# Fitting a nanobody to a fungal RecA-family protein

The target is a RecA family profile 1 domain-containing protein from Agaricineae, possibly a single domain of it. The site spans strands and neighbouring helices, with both hydrophobic and polar side chains.

Target: MRLSNLVPSIPASLVASLEANGIRTEVDLLFSAPTFDIFRRLPAGTVTLQELLDYTSLVAELCAAPGVSAFEMYAKEEAARATDVELRSGNVELDSLLQGLGGRKVIEISGERGSGKSTLALNLLLHHLESCPENTALWIHTTGEFSPERTSEILNAKQIPASVLQRFQVSLAFDIDTMQTLLEDLRQLTDPRLRFLVLDCITPLLGPLLSAVTAQGHAIMTDFMRQLQTFSQEFGVTVIVSLL

Starting nanobody: DVQLVESGGGLVQPGGSLRLSCAASGRSLSTDLVGWFRQAPGKEREFVVAINWDDYTHDAVSLEGRFTISRDNAKNTVYLQINSLRPEDTAVYYCASGPVYPVGGTYTESDFQYWGQGTLVTVSS

In silico complex, binder last:
């Protein structure tokens, strides 16, 4: 069924943009690529990723097709994995240990104060931006201690062009409510380029919850980590979280 | 709903000064990047100035430091002080905000998620 037959249930402008990018039928929309890869092909400002996900679900309902086979679902997931980019720190031994960890995952970096967690996360982020010139990355700092000097040192040492900094974004979240608001803001973005996210460090956001031996405190923590995993999977974003 | 409302626009003489306000509702500006843009008749909207959560400011070099941004977090309001007004400063001035900003320091409209409706500043000889 052509997507144009579903207008006005689906906006005509969205259908036109999809058709311009080779997405003409319900099969093309549902099965040709992961939704976030289709989103990246659309002109900026056409829809948000959440809106495209919602319309994709609506198309599945409207077409009354027989169920999607397990093989077709598996093939879609394998296509998404093929676009994953391996993590690179710039150290050969460490990079061999990071193999298979790139992609749509939440990765925890933990260690004692001064163990180099932030420097490792910065190296991974900057190498990602160098390797993937169409992507952006976001650093969320929770204490106000983001270091432009450390960033410059890594760029110089690795001979990474300073132009990557135009694709390196920063935000601040001092508490869990602000962090959740920021994640909701990111769901509303129409810019498809964000593929790498660092939360440095989540311990101050969650510390009171972790120090209290209560079912409610642990439930909030578990729910937050699940929200990060869902965000990573749905938006095609690698998430790095640092902990003390 | 997030709303940004500009005020303080009007008619001023060359060489005068004007202070614009941007009041936000539905969202705290305290951790946002907040900026001012302007659009002169027949021209593209251009960046003027922005302020970070730590009150560090970023100015468009071409404006020669005549534009000063400040923040009052208690009032959830950002101000634009325009000094030594010139006829070419005649424009609609827009307030914009967003939770993220680029490390590289060049700001475009795409760096800001929320926009006001604008306030007109006219500088007449």
């Amino acid at each position: 069924m052509r997507l144009s037959n579903l207008v006005p249930s689906i906006p005509a402008s969205l259908v036109a943009s999809l058709e311009a990018n080779g997405i003409r039928t319900e099969v093309d929309l549902l099965f040709s690529a992961p939704t976030f890869d289709i989103f990246r092909r659309l002109p900026a400002g056409t829809v948000t990723l959440q809106e495209l996900l919602d319309y994709t679900s609506l198309v599945a309902e409207l077409c009354a097709a027989p169920g999607v086979s397990a093989f077709e679902m598996y093939a879609k997931e394998e296509a998404a994995r093929a676009t994953d980019v391996e993590l690179r720190s710039g150290n050969v031994e460490l990079d061999s240990l990071l193999q298979g960890l790139g992609g749509r995952k939440v990765i925890e970096i933990s260690g004692e104060r001064g163990s180099g967690k932030s420097t490792l996360a910065l190296n991974l982020l900057l190498h990602h931006l160098e390797s993937c010139p169409e992507n952006t990355a976001l650093w969320i700092h929770t204490t106000g201690e983001f270091s432009p000097e450390r960033t410059s040192e890594i760029l110089n040492a690795k001979q990474i062009p300073a132009s990557v900094l135009q694709r390196f974004q920063v935000s601040l979240a001092f508490d869990i409510d602000t962090m959740q608001t920021l994640l909701e803001d990111l769901r509303q973005l129409t810019d498809p380029r964000l593929r790498f996210l660092v939360l440095d460090c989540i311990t101050p956001l969650l510390g009171p919850l972790l120090s209290a031996v209560t079912a409610q405190g642990h439930a909030i923590m578990t729910d937050f980590m699940r929200q990060l995993q869902t965000f990573s999977q749905e938006f095609g974003v690698t998430v790095i979280v640092s902990l003390l | 709903d997030v709303q940004l409302v500009e005020s303080g626009g009007g008619l001023v003489q060359p060489g005068g000064s004007l202070r614009l306000s941007c009041a936000a509702s539905g969202r705290s500006l305290s951790t946002d990047l907040v900026g001012w843009f302007r659009q002169a008749p027949g021209k593209e909207r251009e960046f003027v100035v922005a302020i970070n959560w730590d009150d560090y400011t970023h100015d468009a070099v071409s404006l020669e430091g005549r534009f000063t941004i400040s923040r009052d977090n208690a009032k959830n309001t950002v101000y634009l002080q325009i000094n030594s007004l010139r006829p070419e400063d005649t424009a609609v001035y827009y307030c914009a905000s967003g939770p993220v900003y680029p490390v590289g320091g060049t700001y475009t409209e795409s760096d800001f998620q929320y926009w006001g409706q604008g306030t007109l500043v006219t500088v007449s000889s």

All structures and binding outcomes here are computed rather than measured. Numbering is sequential along each chain, not an antibody scheme: residues cited up to 125 are the binder's, and higher ones are the target's. Each variant is built on and compared with the reference, the best design so far.

## Variant 1

Q: In CDR3, Pro99 hydrogen-bonds through its backbone to Ser171 and rests against Leu182 and Asp185; Val100 contacts Leu138 and Gln169. Assume p.Pro99Gly and p.Val100Lys are introduced. Is binding predicted to drop?

A: Yes, sharply, and no reliable placement emerges. Glycine may loosen the loop, or lysine may bring charge into hydrophobic surroundings.

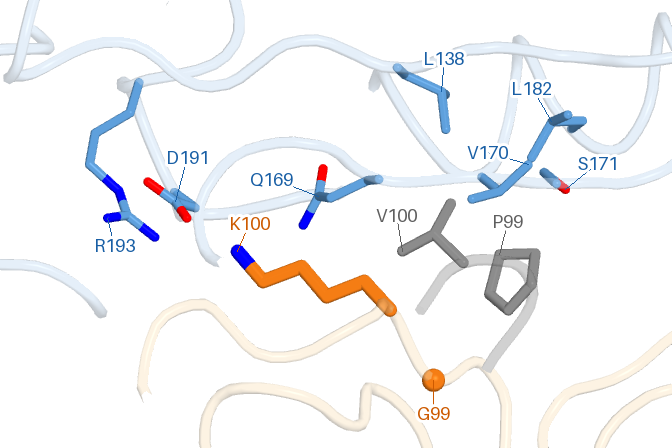
p.Pro99Gly and p.Val100Lys overlaid on the reference pose near Leu138, Gln169 and Leu182, with old side chains gray, new ones orange and target residues blue. These views use one predicted model apiece and draw its polar contacts as dashes; the text follows the consensus of the predictions, so the two can differ.

## Variant 2

Q: Tyr101 and Gly104 form backbone hydrogen bonds with Val170 and Leu165 respectively; Gly105 grazes Gln166. What happens to predicted affinity with p.Tyr101Trp, p.Gly104Ile and p.Gly105Thr?

A: It falls, and the docking becomes uncertain. Added bulk may disturb the backbone pairing.

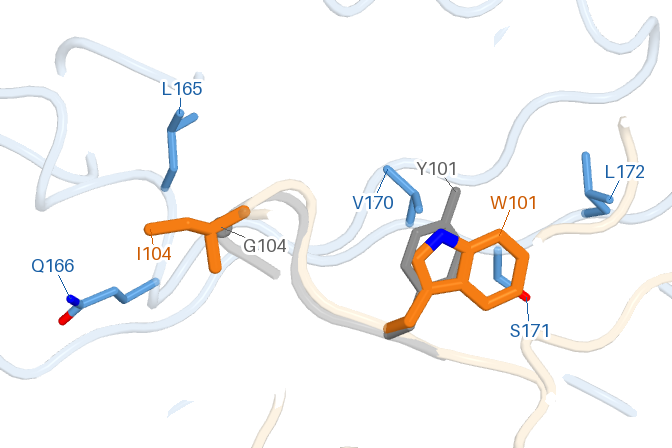
p.Tyr101Trp and p.Gly104Ile near Leu165 and Val170.

## Variant 3

Q: Tyr101 also lies against Val170, while Gly105 skims Gln166. Does predicted binding survive p.Tyr101His and p.Gly105Tyr intact?

A: No, it weakens greatly, leaving no dependable pose. Val170 may suit tyrosine better, or the loop may need glycine's flexibility.

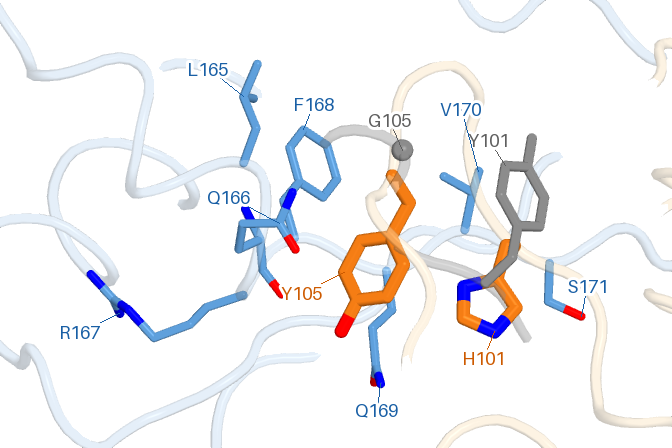
p.Tyr101His and p.Gly105Tyr overlaid on the reference pose near Gln166 and Val170.

## Variant 4

Q: In CDR3, Pro102 brushes Leu165, Gln166, Phe168 and Gln169; Gln113 brushes Asp185, Gln188 and Leu189. How do p.Pro102Lys and p.Gln113Leu compare with the reference?

A: The variant is predicted to outperform it by far and becomes the reference. Lys102 stays peripheral, while Leu113 settles against all of glutamine's neighbours. Hydrophobic contact with this helix plausibly helps, though neither mutation is tested alone.

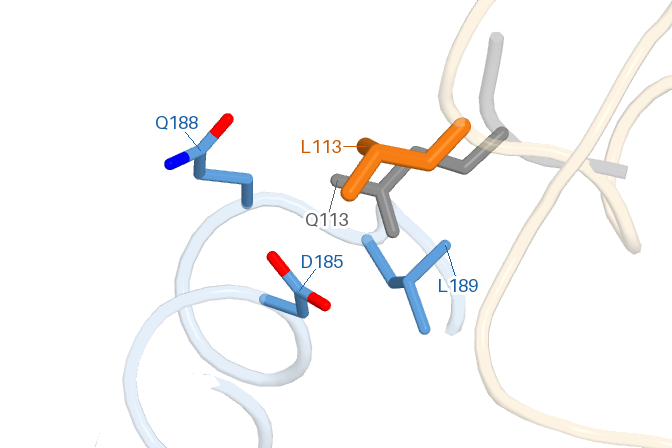
p.Gln113Leu beside Asp185, Gln188 and Leu189.

## Variant 5

Q: Thr31 in CDR1 contacts Leu172 and Phe174; Asp54 in CDR2 has no steady partner. Assume p.Thr31Asn and p.Asp54Glu are introduced. Is binding predicted to drop?

A: No, it stays about level, and the reference stands. Both new residues touch the target only lightly, and Trp53 shifts from His141 and Gly144 to Val170 and Ser171. Gains and losses may cancel.

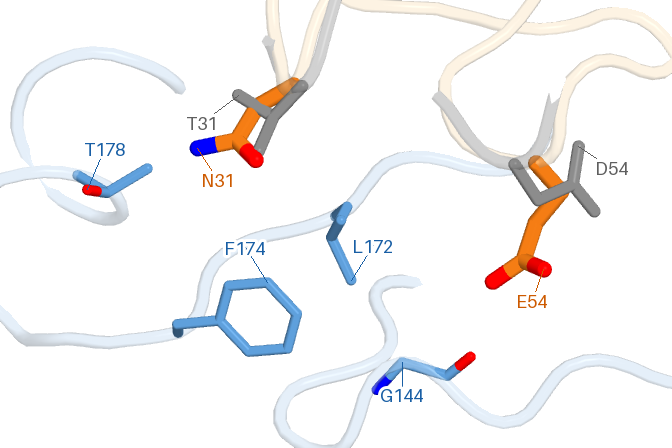
p.Thr31Asn and p.Asp54Glu near Gly144, Leu172 and Phe174.

## Variant 6

Q: Arg27 in CDR1 forms a salt bridge with Asp185; Thr106 in CDR3 has no regular contact. What happens to predicted affinity with p.Arg27Asn and p.Thr106Asn?

A: It falls. Neither asparagine engages the target, and Lys102 approaches the similarly charged Arg193. Losing the salt bridge is the likeliest cost.

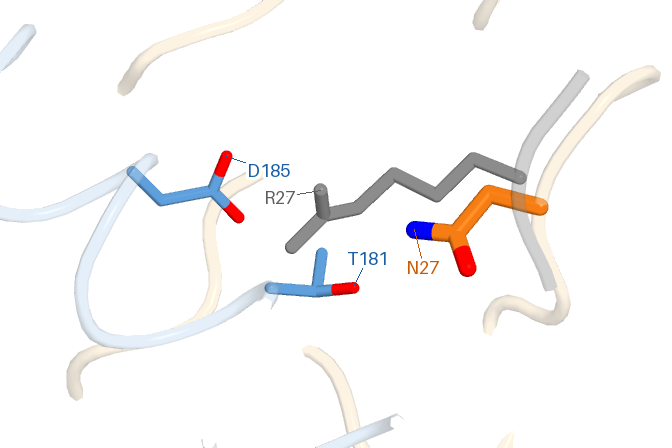
p.Arg27Asn near Thr181 and Asp185.

## Variant 7

Q: Thr31 rests on Leu172 and Phe174, and Val100 on Leu138 and Gln169. Does predicted binding survive p.Thr31Asn and p.Val100Tyr intact?

A: Yes, it improves, making this the reference. Asn31 disengages, but Tyr100 hydrogen-bonds to Gln169 and reaches Leu186. Gly104 and Thr106 gain hydrogen bonds to Gln166, while Tyr114 loses its bond to Asp185. Tyrosine's reach and polar tip may suit this mixed surface.

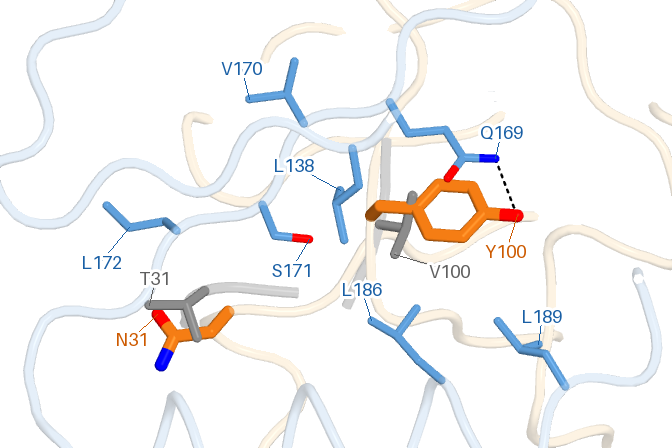
p.Val100Tyr and p.Thr31Asn near Gln169, Leu172 and Leu186.

## Variant 8

Q: Asp32 in CDR1, and Asp54 and Asp55 in CDR2, lack steady contacts. How do p.Asp32Lys, p.Asp54Glu and p.Asp55Gly compare with the reference?

A: The variant is predicted to outperform it and takes its place. Lys32 forms a salt bridge with Asp185, Glu54 grazes His141, and Gly55 stays clear. Asn31 now hydrogen-bonds to Leu172's backbone, though Tyr100 loses its hydrogen bond to Gln169. Better charge matching probably contributes.

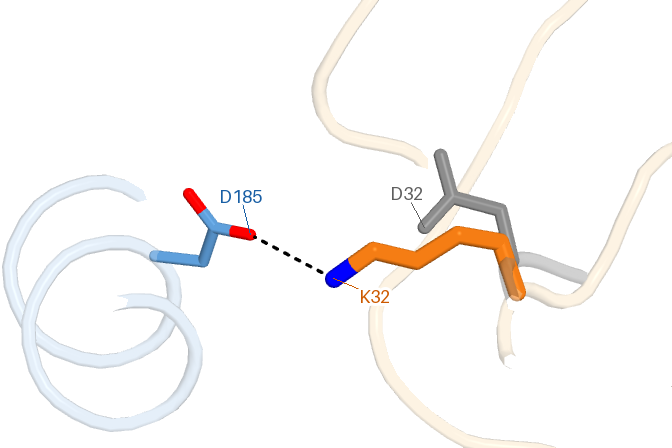
p.Asp32Lys beside Asp185.

## Variant 9

Q: Pro99 bonds to Ser171 and contacts Asp185 and Leu189; Lys102 skims Gln169 and its neighbours. Assume p.Pro99Leu and p.Lys102Tyr are introduced. Is binding predicted to drop?

A: No, it stays about level, so neither mutation is kept. Leu99 retains the backbone bond and reaches Leu182 and Leu186, and Tyr102 hydrogen-bonds to Gln169. Asn31's lost hold on Leu172 may offset these gains.

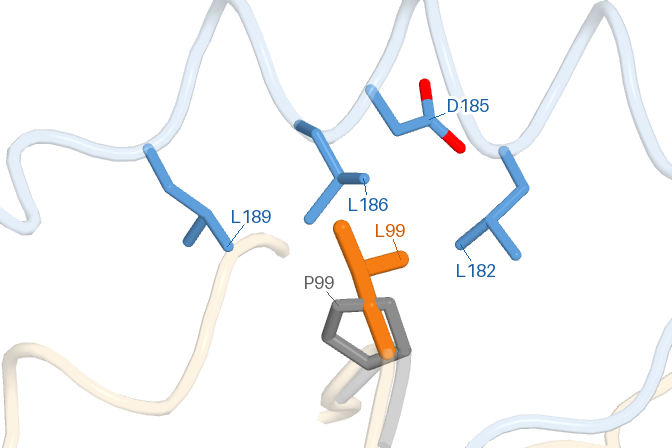
p.Pro99Leu among Leu182, Asp185 and Leu186.

## Variant 10

Q: Tyr100 lies against Gln169; Val103 contacts Phe146, Leu165 and Phe168, pairing backbones with the last. What happens to predicted affinity with p.Tyr100Val and p.Val103Pro?

A: It falls. Val100 still meets Gln169, but Pro103 loses Phe146, Leu165 and the backbone bond, and the loop's hydrogen bonds to Gln166 disappear. Proline's missing amide hydrogen offers a likely explanation.

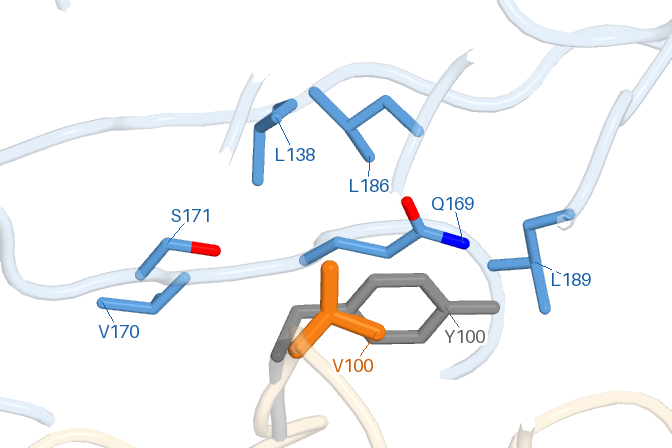
p.Tyr100Val near Leu138 and Gln169.

## Variant 11

Q: Pro99 bonds to Ser171, Gly104 to Leu165 and Gln166, and Tyr114, in this reference, to Asp185. Does predicted binding survive p.Pro99Arg, p.Gly104Arg and p.Tyr114Asn intact?

A: No, it weakens severely, with no trustworthy pose. Long, charged arginines may fit poorly where the loop hugs the target, but no mutation can be singled out.

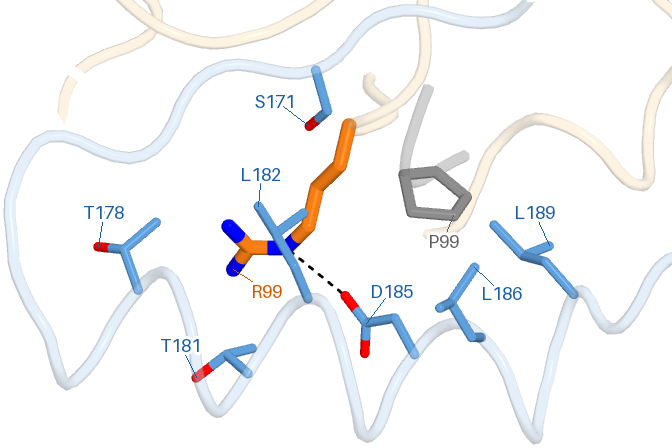
p.Pro99Arg near Ser171, Leu182 and Asp185.

## Variant 12

Q: Asn31 bonds to Leu172, Trp53 covers Val170 through Leu172, and Pro99 contacts Asp185 and Leu189. How do p.Asn31Trp, p.Trp53Val and p.Pro99Val compare with the reference?

A: The variant is predicted to underperform it. Trp31 meets Leu172 and Phe174 without the hydrogen bond, Val99 trades Leu189 for Leu182, and Val53 only grazes Leu172. Reduced coverage of the strand and lost Gln166 bonds may explain the decline.

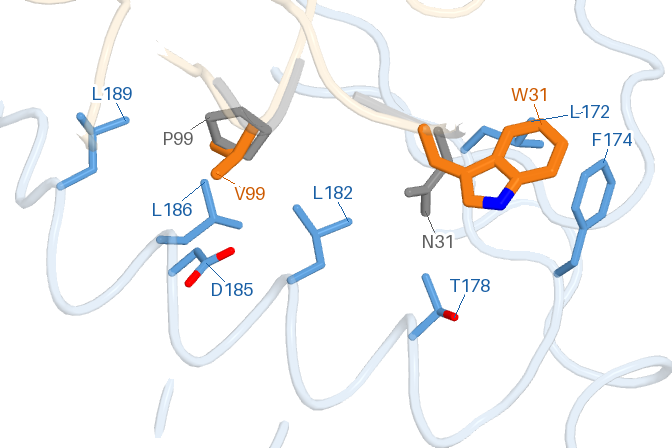
p.Pro99Val and p.Asn31Trp near Leu172, Phe174 and Leu182.

## Variant 13

Q: Arg27 contacts Thr181 and pairs with Asp185; Tyr100 contacts Gln169. Assume p.Arg27Pro and p.Tyr100Trp are introduced. Is binding predicted to drop?

A: Yes, it is predicted to drop. Trp100 adds contacts with Leu138, Leu186 and Leu189, but Pro27 leaves the target. As in variant 6, the missing salt bridge is a plausible cause.

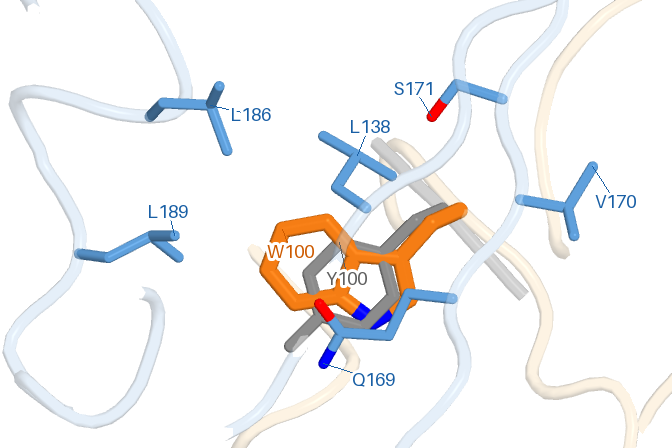
p.Tyr100Trp among Leu138, Gln169, Leu186 and Leu189.

## Variant 14

Q: Asn31 holds Leu172, Pro99 bonds to Ser171, and Val103 sits among Phe146, Leu165 and Phe168. What happens to predicted affinity with p.Asn31Thr, p.Pro99Gly and p.Val103Ile?

A: It falls steeply. Thr31 meets Leu172 and Phe174, and Ile103 keeps valine's contacts and adds Val170. However, Gly99 detaches and the Gln166 bonds vanish. Together with variant 1, this suggests that position 99 needs a side chain.

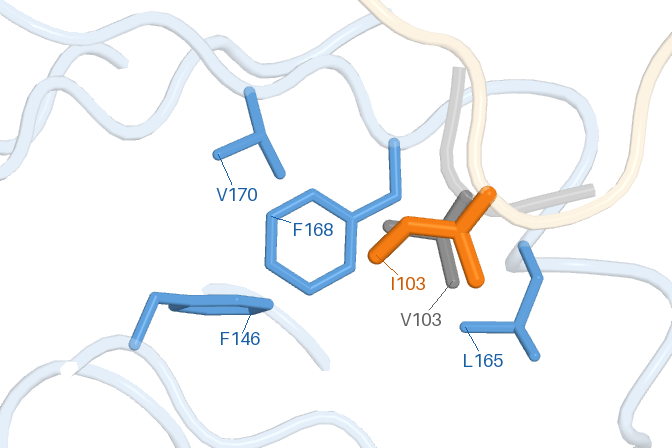
p.Val103Ile among Phe146, Leu165, Phe168 and Val170.

## Variant 15

Q: Tyr100 rests on Gln169, and Leu113 on Asp185, Gln188 and Leu189. Does predicted binding survive p.Tyr100Phe and p.Leu113His intact?

A: No, it weakens greatly. Phe100 gains hydrophobic contacts, but His113 merely brushes Leu189, and Arg27 and Lys32 lose their salt bridges to Asp185. Leucine may help seat the binder against this helix.

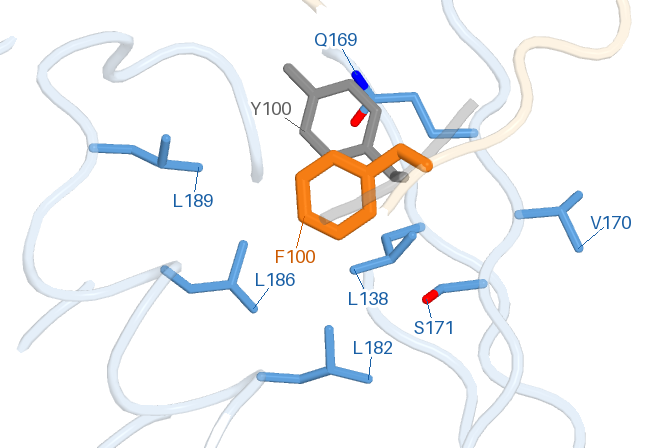
p.Tyr100Phe among Leu138, Gln169, Leu186 and Leu189.

## Variant 16

Q: Gly104 bonds to Leu165 and Gln166, Phe112 grazes Leu189, and Leu113 lies along the Asp185 helix. How do p.Gly104Gln, p.Phe112Ile and p.Leu113Tyr compare with the reference?

A: The variant is predicted to underperform it by far. Gln104 keeps the Leu165 bond, but Ile112 and Tyr113 lose touch with Leu189, and Thr106 and Tyr114 lose their hydrogen bonds. Larger side chains at 104 and 113 may displace the loop.

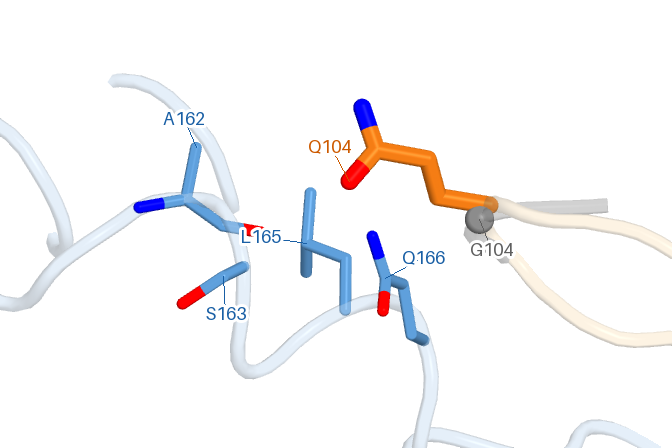
p.Gly104Gln beside Leu165 and Gln166.

## The resulting design

Variant 8 is the best overall, with a confidently modelled interface and far better predicted binding than the start. It carries p.Thr31Asn, p.Asp32Lys, p.Asp54Glu, p.Asp55Gly, p.Val100Tyr, p.Pro102Lys and p.Gln113Leu.

Final nanobody: DVQLVESGGGLVQPGGSLRLSCAASGRSLSNKLVGWFRQAPGKEREFVVAINWEGYTHDAVSLEGRFTISRDNAKNTVYLQINSLRPEDTAVYYCASGPYYKVGGTYTESDFLYWGQGTLVTVSS

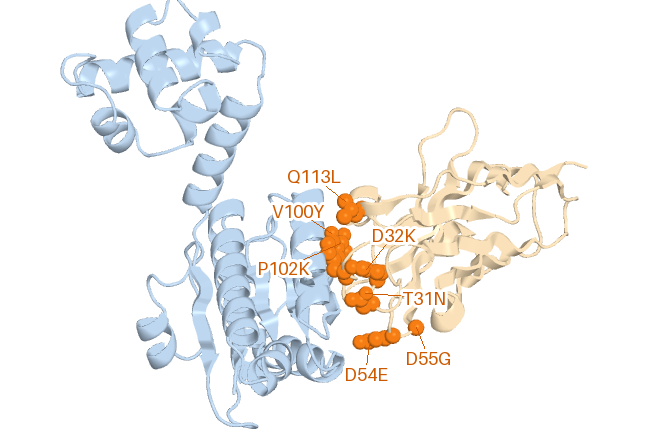
The whole final complex, with the target pale blue, the binder pale orange and side chains that differ from the start as orange spheres.

## What this target wants

The predictions favor a CDR3 that pairs its backbone with the target from Leu165 to Ser171. Pro99, Tyr101, Val103 and Gly104 make these bonds, with Val103 supplying a compact hydrophobic side chain and Thr106 a polar partner for Gln166. Tyr100 lies against Gln169, while Trp53's broad ring and Asn31's amide engage Leu172.

On the helix, they favor positive side chains at 27 and 32 facing Asp185, a hydrogen-bonding Tyr114, and leucine at 113 against Leu189.

Because mutations come in groups, the cautions are inferences. The predictions disfavor glycine at 99, proline at 103, bulk at 104 or 105, and replacing Arg27 or Leu113. Extra hydrophobic contact does not appear to compensate for lost salt bridges or backbone bonds.